Designing a minibinder against Arabidopsis PAP11

How can a small helical protein cover an oily surface while accommodating the charges along its edge? This site on probable plastid-lipid-associated protein 11 (PAP11), from Arabidopsis thaliana chloroplasts, mixes phenylalanines, leucines, prolines and a tryptophan with lysines and glutamates. Burying the nonpolar groups releases water, but burying a charge without a partner is costly.

Target sequence: CSIFANPAQRAKRKLLELISEEDRGLRTQKDPKKRDEIVNAIESMTVIGRSSITTDDSLSATWRLLWTTEKEQLFIIEKAGLFGTTAGDVLQVIDVNKRILNNVITFPPDGVFFVRSDIDIASPQRVNFRFNSAVLRGKNWELPLPPFGKGWFENVYMDGEIRVAKDIRGDYLIVDRAPYNWTESFV

Starting binder, 120 residues: SPEEKLEEALWKLLEELLRLAEALEKETDPLEKAKLLLRIAKLLARIAVYEDRAGNYQEALLLYFQAIWALFRALFELELALEQETDPSRREQLERLIKELEDKIREYLERARQLEEKLS

Predicted complex (target, then binder):
Amino acid sequence: CSIFANPAQRAKRKLLELISEEDRGLRTQKDPKKRDEIVNAIESMTVIGRSSITTDDSLSATWRLLWTTEKEQLFIIEKAGLFGTTAGDVLQVIDVNKRILNNVITFPPDGVFFVRSDIDIASPQRVNFRFNSAVLRGKNWELPLPPFGKGWFENVYMDGEIRVAKDIRGDYLIVDRAPYNWTESFV
Amino acid sequence: SPEEKLEEALWKLLEELLRLAEALEKETDPLEKAKLLLRIAKLLARIAVYEDRAGNYQEALLLYFQAIWALFRALFELELALEQETDPSRREQLERLIKELEDKIREYLERARQLEEKLS
Repeated sequence: CSIFANPAQRAKRKLLELISEEDRGLRTQKDPKKRDEIVNAIESMTVIGRSSITTDDSLSATWRLLWTTEKEQLFIIEKAGLFGTTAGDVLQVIDVNKRILNNVITFPPDGVFFVRSDIDIASPQRVNFRFNSAVLRGKNWELPLPPFGKGWFENVYMDGEIRVAKDIRGDYLIVDRAPYNWTESFV
Repeated sequence: SPEEKLEEALWKLLEELLRLAEALEKETDPLEKAKLLLRIAKLLARIAVYEDRAGNYQEALLLYFQAIWALFRALFELELALEQETDPSRREQLERLIKELEDKIREYLERARQLEEKLS
């Protein structure tokens, strides 16, 4: 019964309601008060998720972007129109056992921007990553890009539906488990 | 010879591109980064013209996309600079450059489209 939902479920529902109209974060960039509300709700999820293990096998999934503060990602999403397209799903594809993270931005029908990374588990909630390569791909062409960098993110809350993370730069990420698996183009 | 002059011109463009890339790696100021990226994009587009004239359409196409990517990165840096800028005169300068970059992206996209037609 929703009237008797535990505090964790209420906090999760509030967070999801707060981000639902934010256009994955594009609207939030223009509204500092809304950003503060969402960050406060994230801190509630952080408390709820404290001491949980969020880096086990259940982290392996195709994760779909619901909301972020990462300026680079939001810029790419916002400016897709300059290229005659729109950004489709924005994904993190994680395989803990293979130690892989791919960050993906889709641009239907054929466009993809993706960044390959190696990861390692630093603690029960922290993942270190190092960028290996980046690619911008269109229908009949592929442009390798020189990605370089490393960092970490912490999954401060994770369940069967969503994951809430913060990273070394102080940015936030909220994702859900996609109902599909993303794979690179086949040979 | 015409071939020798072409190779010499391409070599000079590549040398300048390398110098700009090194400068970019060391630069931390968003406005200066954007200026370097714009220069890089223009050089890439000039190399693409040479490749197109040589019949190397796939190479030219990729160079235009590299130029467009550099312009897109420059645009991001200008947005960062604008976010931090409070002086009205400097804000106007940044906004003018943003418009120039967007126009250049559209221009290079049209050139890329024309090359794709040659490849199809």

All structures and outcomes here come from computed models of the complex, not from measurement.

At the start, binder helix 3 supplies most of the interface. Its F65, Q66 and W69 meet the target's strands, while I68, F72, L75 and F76 cover a helical patch around target F75 and F83. Each mutant is built on and compared with the template, the best design so far. Residues belong to the binder unless marked as the target's.

1. What happens when L62S, I68Y, W69F and L75F are combined? Prediction: The mutant scores far below the template and is dropped. In the template, L62 grazes the strand around target W141, I68 meets target F83, W69 lies against target F113 and L145, and L75 touches target F75. The mutant cannot be placed reliably, so its contacts are unknown. Reshaping so much nonpolar surface probably spoils the fit, but no single swap can be blamed.

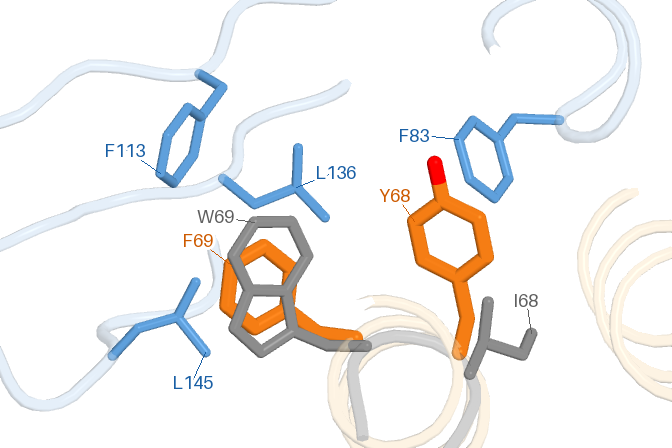
W69F and I68Y near target F83, F113, L136 and L145, with old side chains gray, new ones orange and target residues blue. These views use one predicted model apiece and draw its polar contacts as dashes; the text counts only contacts that most of the models share.

2. How do W11E, L14A and L18F in helix 1 fare? Prediction: Predicted binding is essentially unchanged, and the template stays. None of these positions holds a lasting contact with the target, before or after. Elsewhere, E83 pairs with target K30 and E116 hydrogen-bonds to target W141, without net benefit.

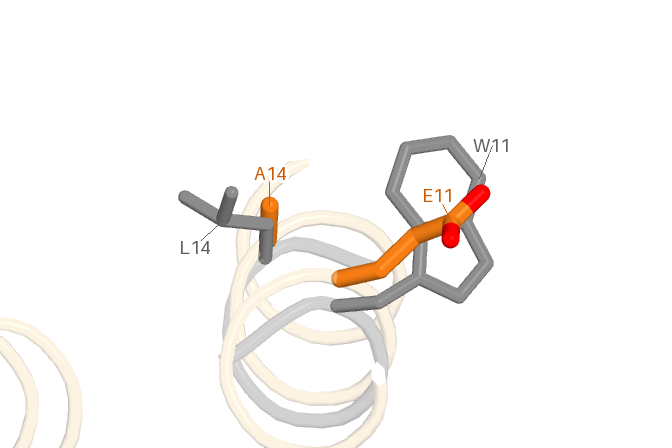
W11E and L14A, with no target residue close enough to show.

3. What is the effect of W11Y, L18W, A70Y and E77Y? Prediction: The set is computed to be slightly favorable and becomes the template. The old residues make no consistent target contact, and among the new ones only Y70 brushes target P146. L61 and E116 gain contacts with target W141, while E102 loses its salt bridge to target K79. The benefit may be indirect and cannot be assigned to one swap.

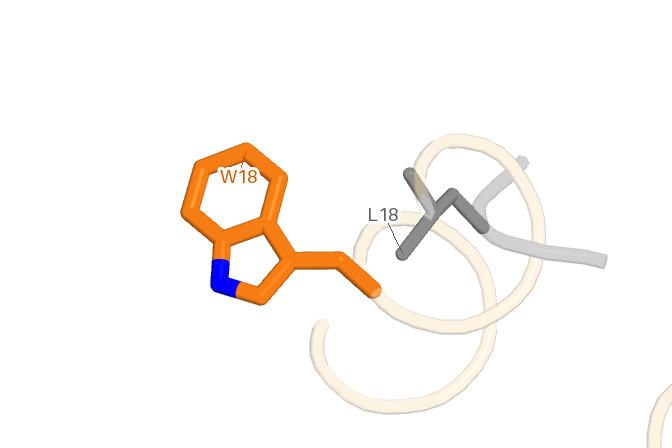
L18W, with no target residue within drawing range.

4. What follows from L43A, Y77E and R113Y? Prediction: The mutant scores level with the template, which is retained. Positions 43 and 77 stay off the target, and Y113 in helix 4 hydrogen-bonds to the backbone of target F83 just as the arginine does. New contacts of E25 with target G149 and K150, and of F65 with target L136, bring no overall gain.

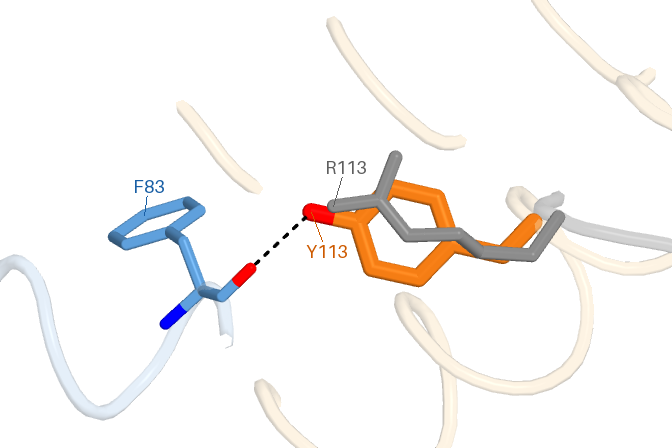
R113Y beside target F83.

5. What does Y70A do alone? Prediction: Predicted binding is about the same, and the swap is not kept. Alanine gives up the ring's glancing contact with target P146. L61 and L62 leave target W141, while E102 regains target K79. The tyrosine therefore seems dispensable in this template.

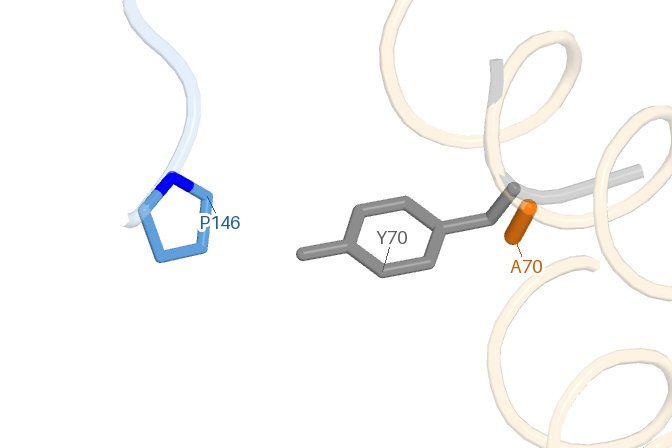
Y70A near target P146.

6. How does E116I in helix 4 compare? Prediction: Predicted binding is reduced, so glutamate stays. E116 rests against target W141 and hydrogen-bonds to it, whereas isoleucine has no polar side-chain group and makes no lasting contact. L61 and L62 also lose that tryptophan, and gains at target L143, P144 and K79 do not compensate. Glutamate plausibly anchors this end of the interface by accepting a bond from the indole NH.

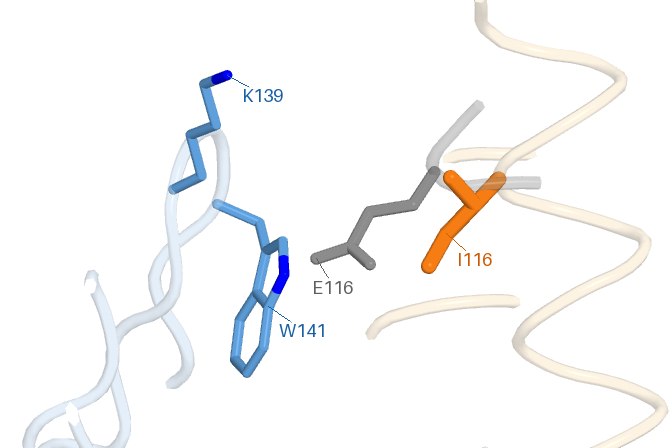
E116I with target K139 and W141.

7. What comes of pairing Y70A with Y77E? Prediction: The pair is computed to be unfavorable and is set aside. Only the light touch on target P146 disappears, and position 77 engages the target in neither form, so contacts do not explain the result. Since Y70A alone is neutral, the cost may come from Y77E or from the combination.

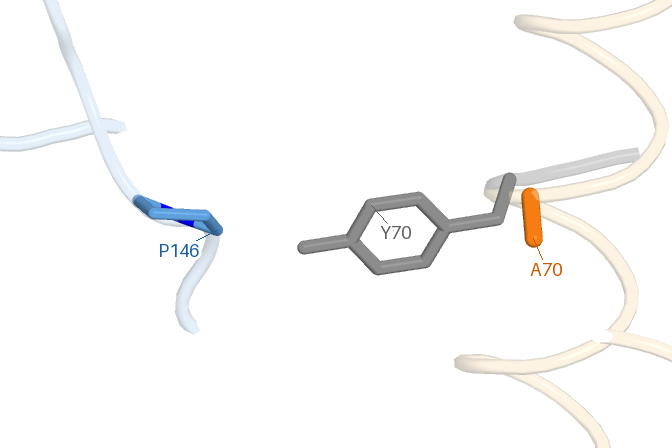
Y70A, one swap of the pair, beside target P146.

8. How do L109M and R113Y fare together? Prediction: The mutant scores above the template and replaces it. M109 sits against target F83 as leucine does, and Y113 preserves the bond to that residue's backbone. Elsewhere, F65 reaches target L136, E116 bonds to the backbone of target K139, and E102 replaces E79 as the partner of target K79. Flexible methionine may let the helix settle better against the ring, although neither swap is tested alone.

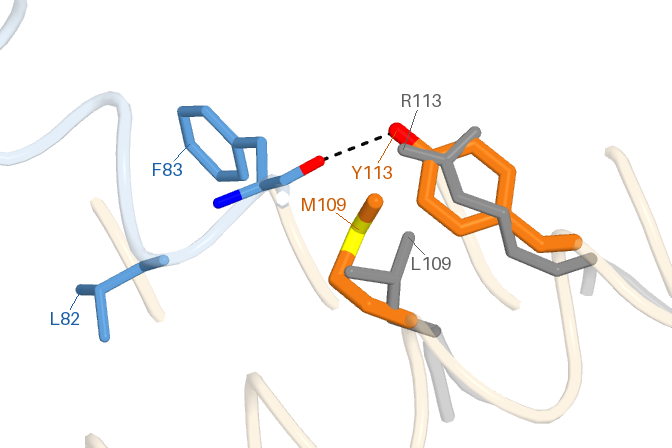
L109M and R113Y with target L82 and F83.

9. What does Y77E do by itself? Prediction: The swap is computed to be neutral and is not carried forward. Neither residue has a stable target contact, which fits the outcome. F72 loses its contact with target L82 at no evident cost.

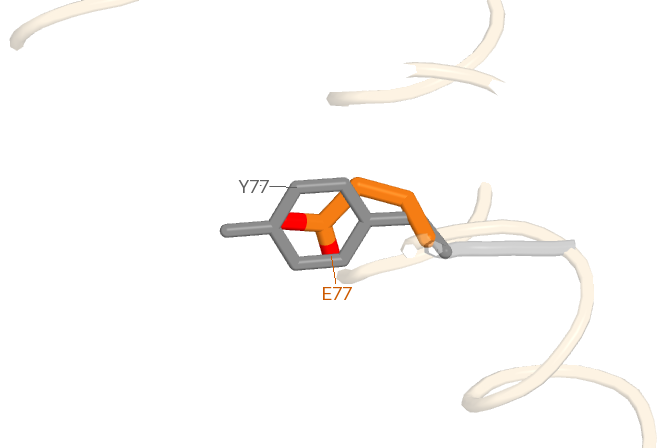
Y77E, with no target residue near enough to draw.

10. What is the effect of L36A in helix 2? Prediction: Predicted binding is essentially unchanged, and the template stands. Position 36 lies off the interface either way. W18 gains packing against target P144, L145 and P146, while E116 stops resting on target K139. Added contacts in a model need not mean a better design.

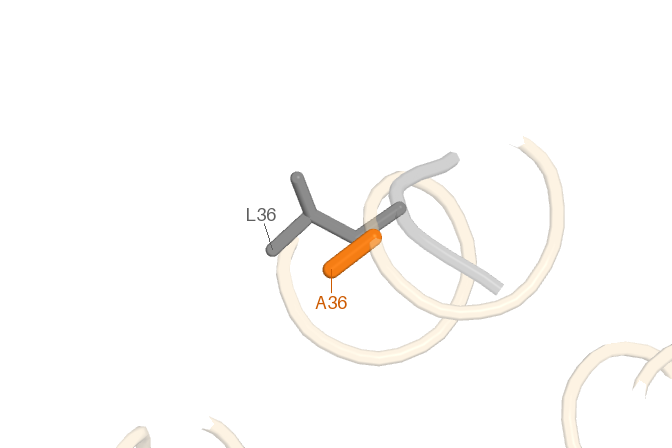
L36A, with no target residue in range.

11. What happens with L43A and Y70A together? Prediction: Predicted binding is slightly improved, and both swaps enter the template. Position 43 stays away from the target, and position 70 loses its faint contact with target P146. Nearby, R73 forms a salt bridge with target E72. That charge pair may explain the gain, but the contribution of each swap in this template is unresolved.

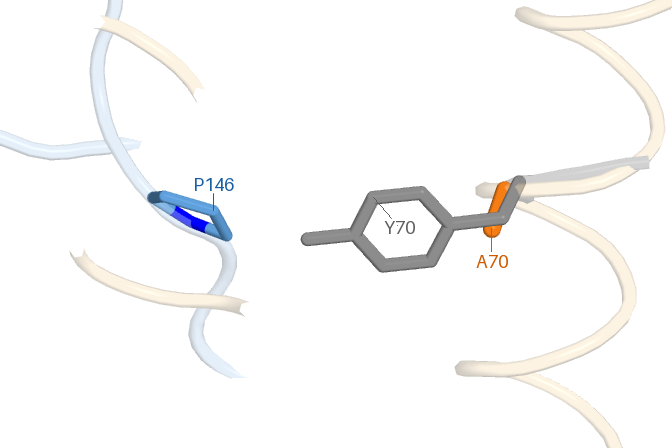
Y70A shown with target P146.

12. How does R106F in helix 4 fare? Prediction: It scores about even with the template, so arginine remains. R106 lies against target L82, presumably through its long aliphatic stem, while phenylalanine only skims it. W69 trades target P146 for target F113, R73 meets target F148, and Y113 leans on target F83. A more hydrophobic side chain brings no apparent advantage here.

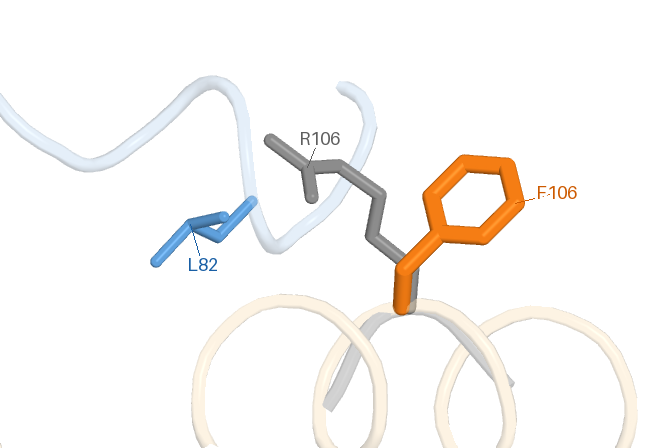
R106F next to target L82.

13. What results from F65W, L75Y and E116Q? Prediction: The mutant scores below the template and is dropped. W65 keeps target W141 but loses target L136. Y75 retains target F75, adds target K79 and L82, and hydrogen-bonds to the lysine. Q116 keeps only the bond to the backbone of target K139, releasing target W141, as do L61 and L62. W69 shifts from target P146 to target F113 and L136. The losses around the target tryptophan echo E116I and may outweigh the gains, though the swaps are not separated.

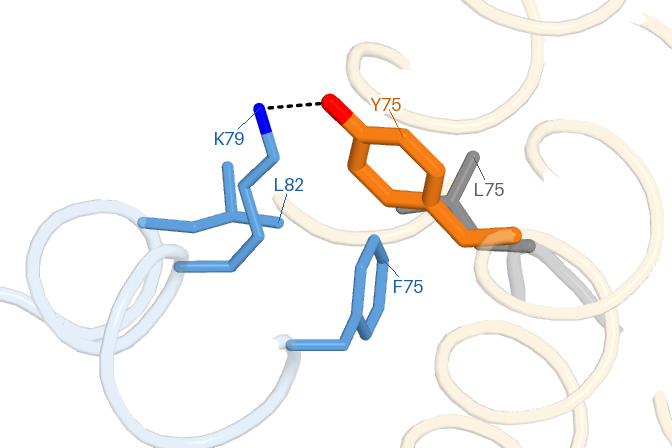
L75Y with target F75, K79 and L82.

14. What do Y11E, L36A and Y77E do together? Prediction: The set is computed to be neutral, and the template is kept. None of these positions contacts the target consistently in either form, though A21 gains target P146 and R73 gains target F148. A70 and E77 coexist here without the penalty seen in mutant 7, suggesting that their effect depends on the surrounding sequence.

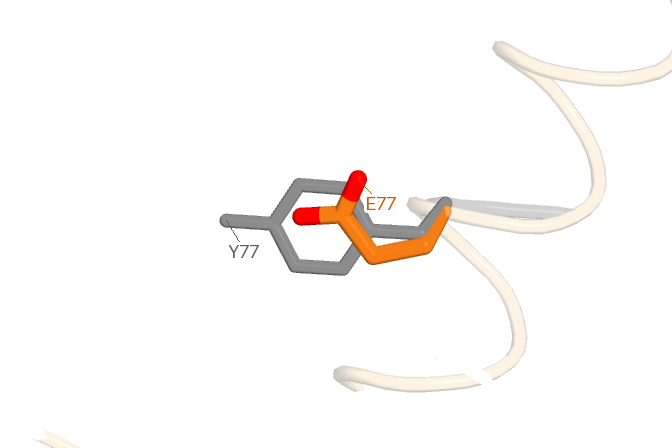
Y77E from this set, with no target residue close enough to appear.

The best design is mutant 11, which scores far above the start and has a confidently predicted interface. It carries W11Y, L18W, L43A, E77Y, L109M and R113Y, with position 70 back at alanine.

Final sequence: SPEEKLEEALYKLLEELWRLAEALEKETDPLEKAKLLLRIAKALARIAVYEDRAGNYQEALLLYFQAIWALFRALFYLELALEQETDPSRREQLERLIKELEDKIREYMERAYQLEEKLS

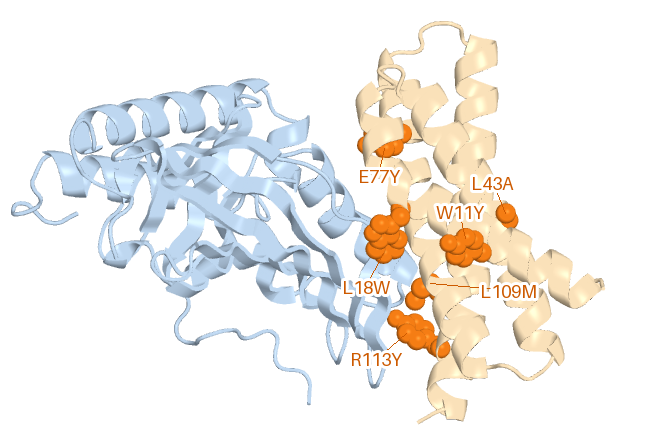
The final complex, with the target pale blue, the binder pale orange and side chains that differ from the start as orange spheres.

What does this target want from a binder? The predictions favor a broad nonpolar face with polar partners at its rim. On the helical patch, aromatic F72 and F76 join aliphatic I68, L75, I105 and M109 to cover target F75, L82 and F83. Along the strands and adjoining loop, L61, L62 and F65 surround target W141, while the large rings of W18 and W69 cover target L145 and P146.

At the rim, the favored model pairs R73 with target E72, E83 with target K71, and E102 with target K79. Position 113 suits a hydrogen-bond donor for the backbone of target F83, and position 116 suits a glutamate that reaches target K139 and W141. The predictions argue against making position 116 nonpolar, reshaping several helix 3 contacts at once, or assuming that a swap away from the interface behaves alike in every template.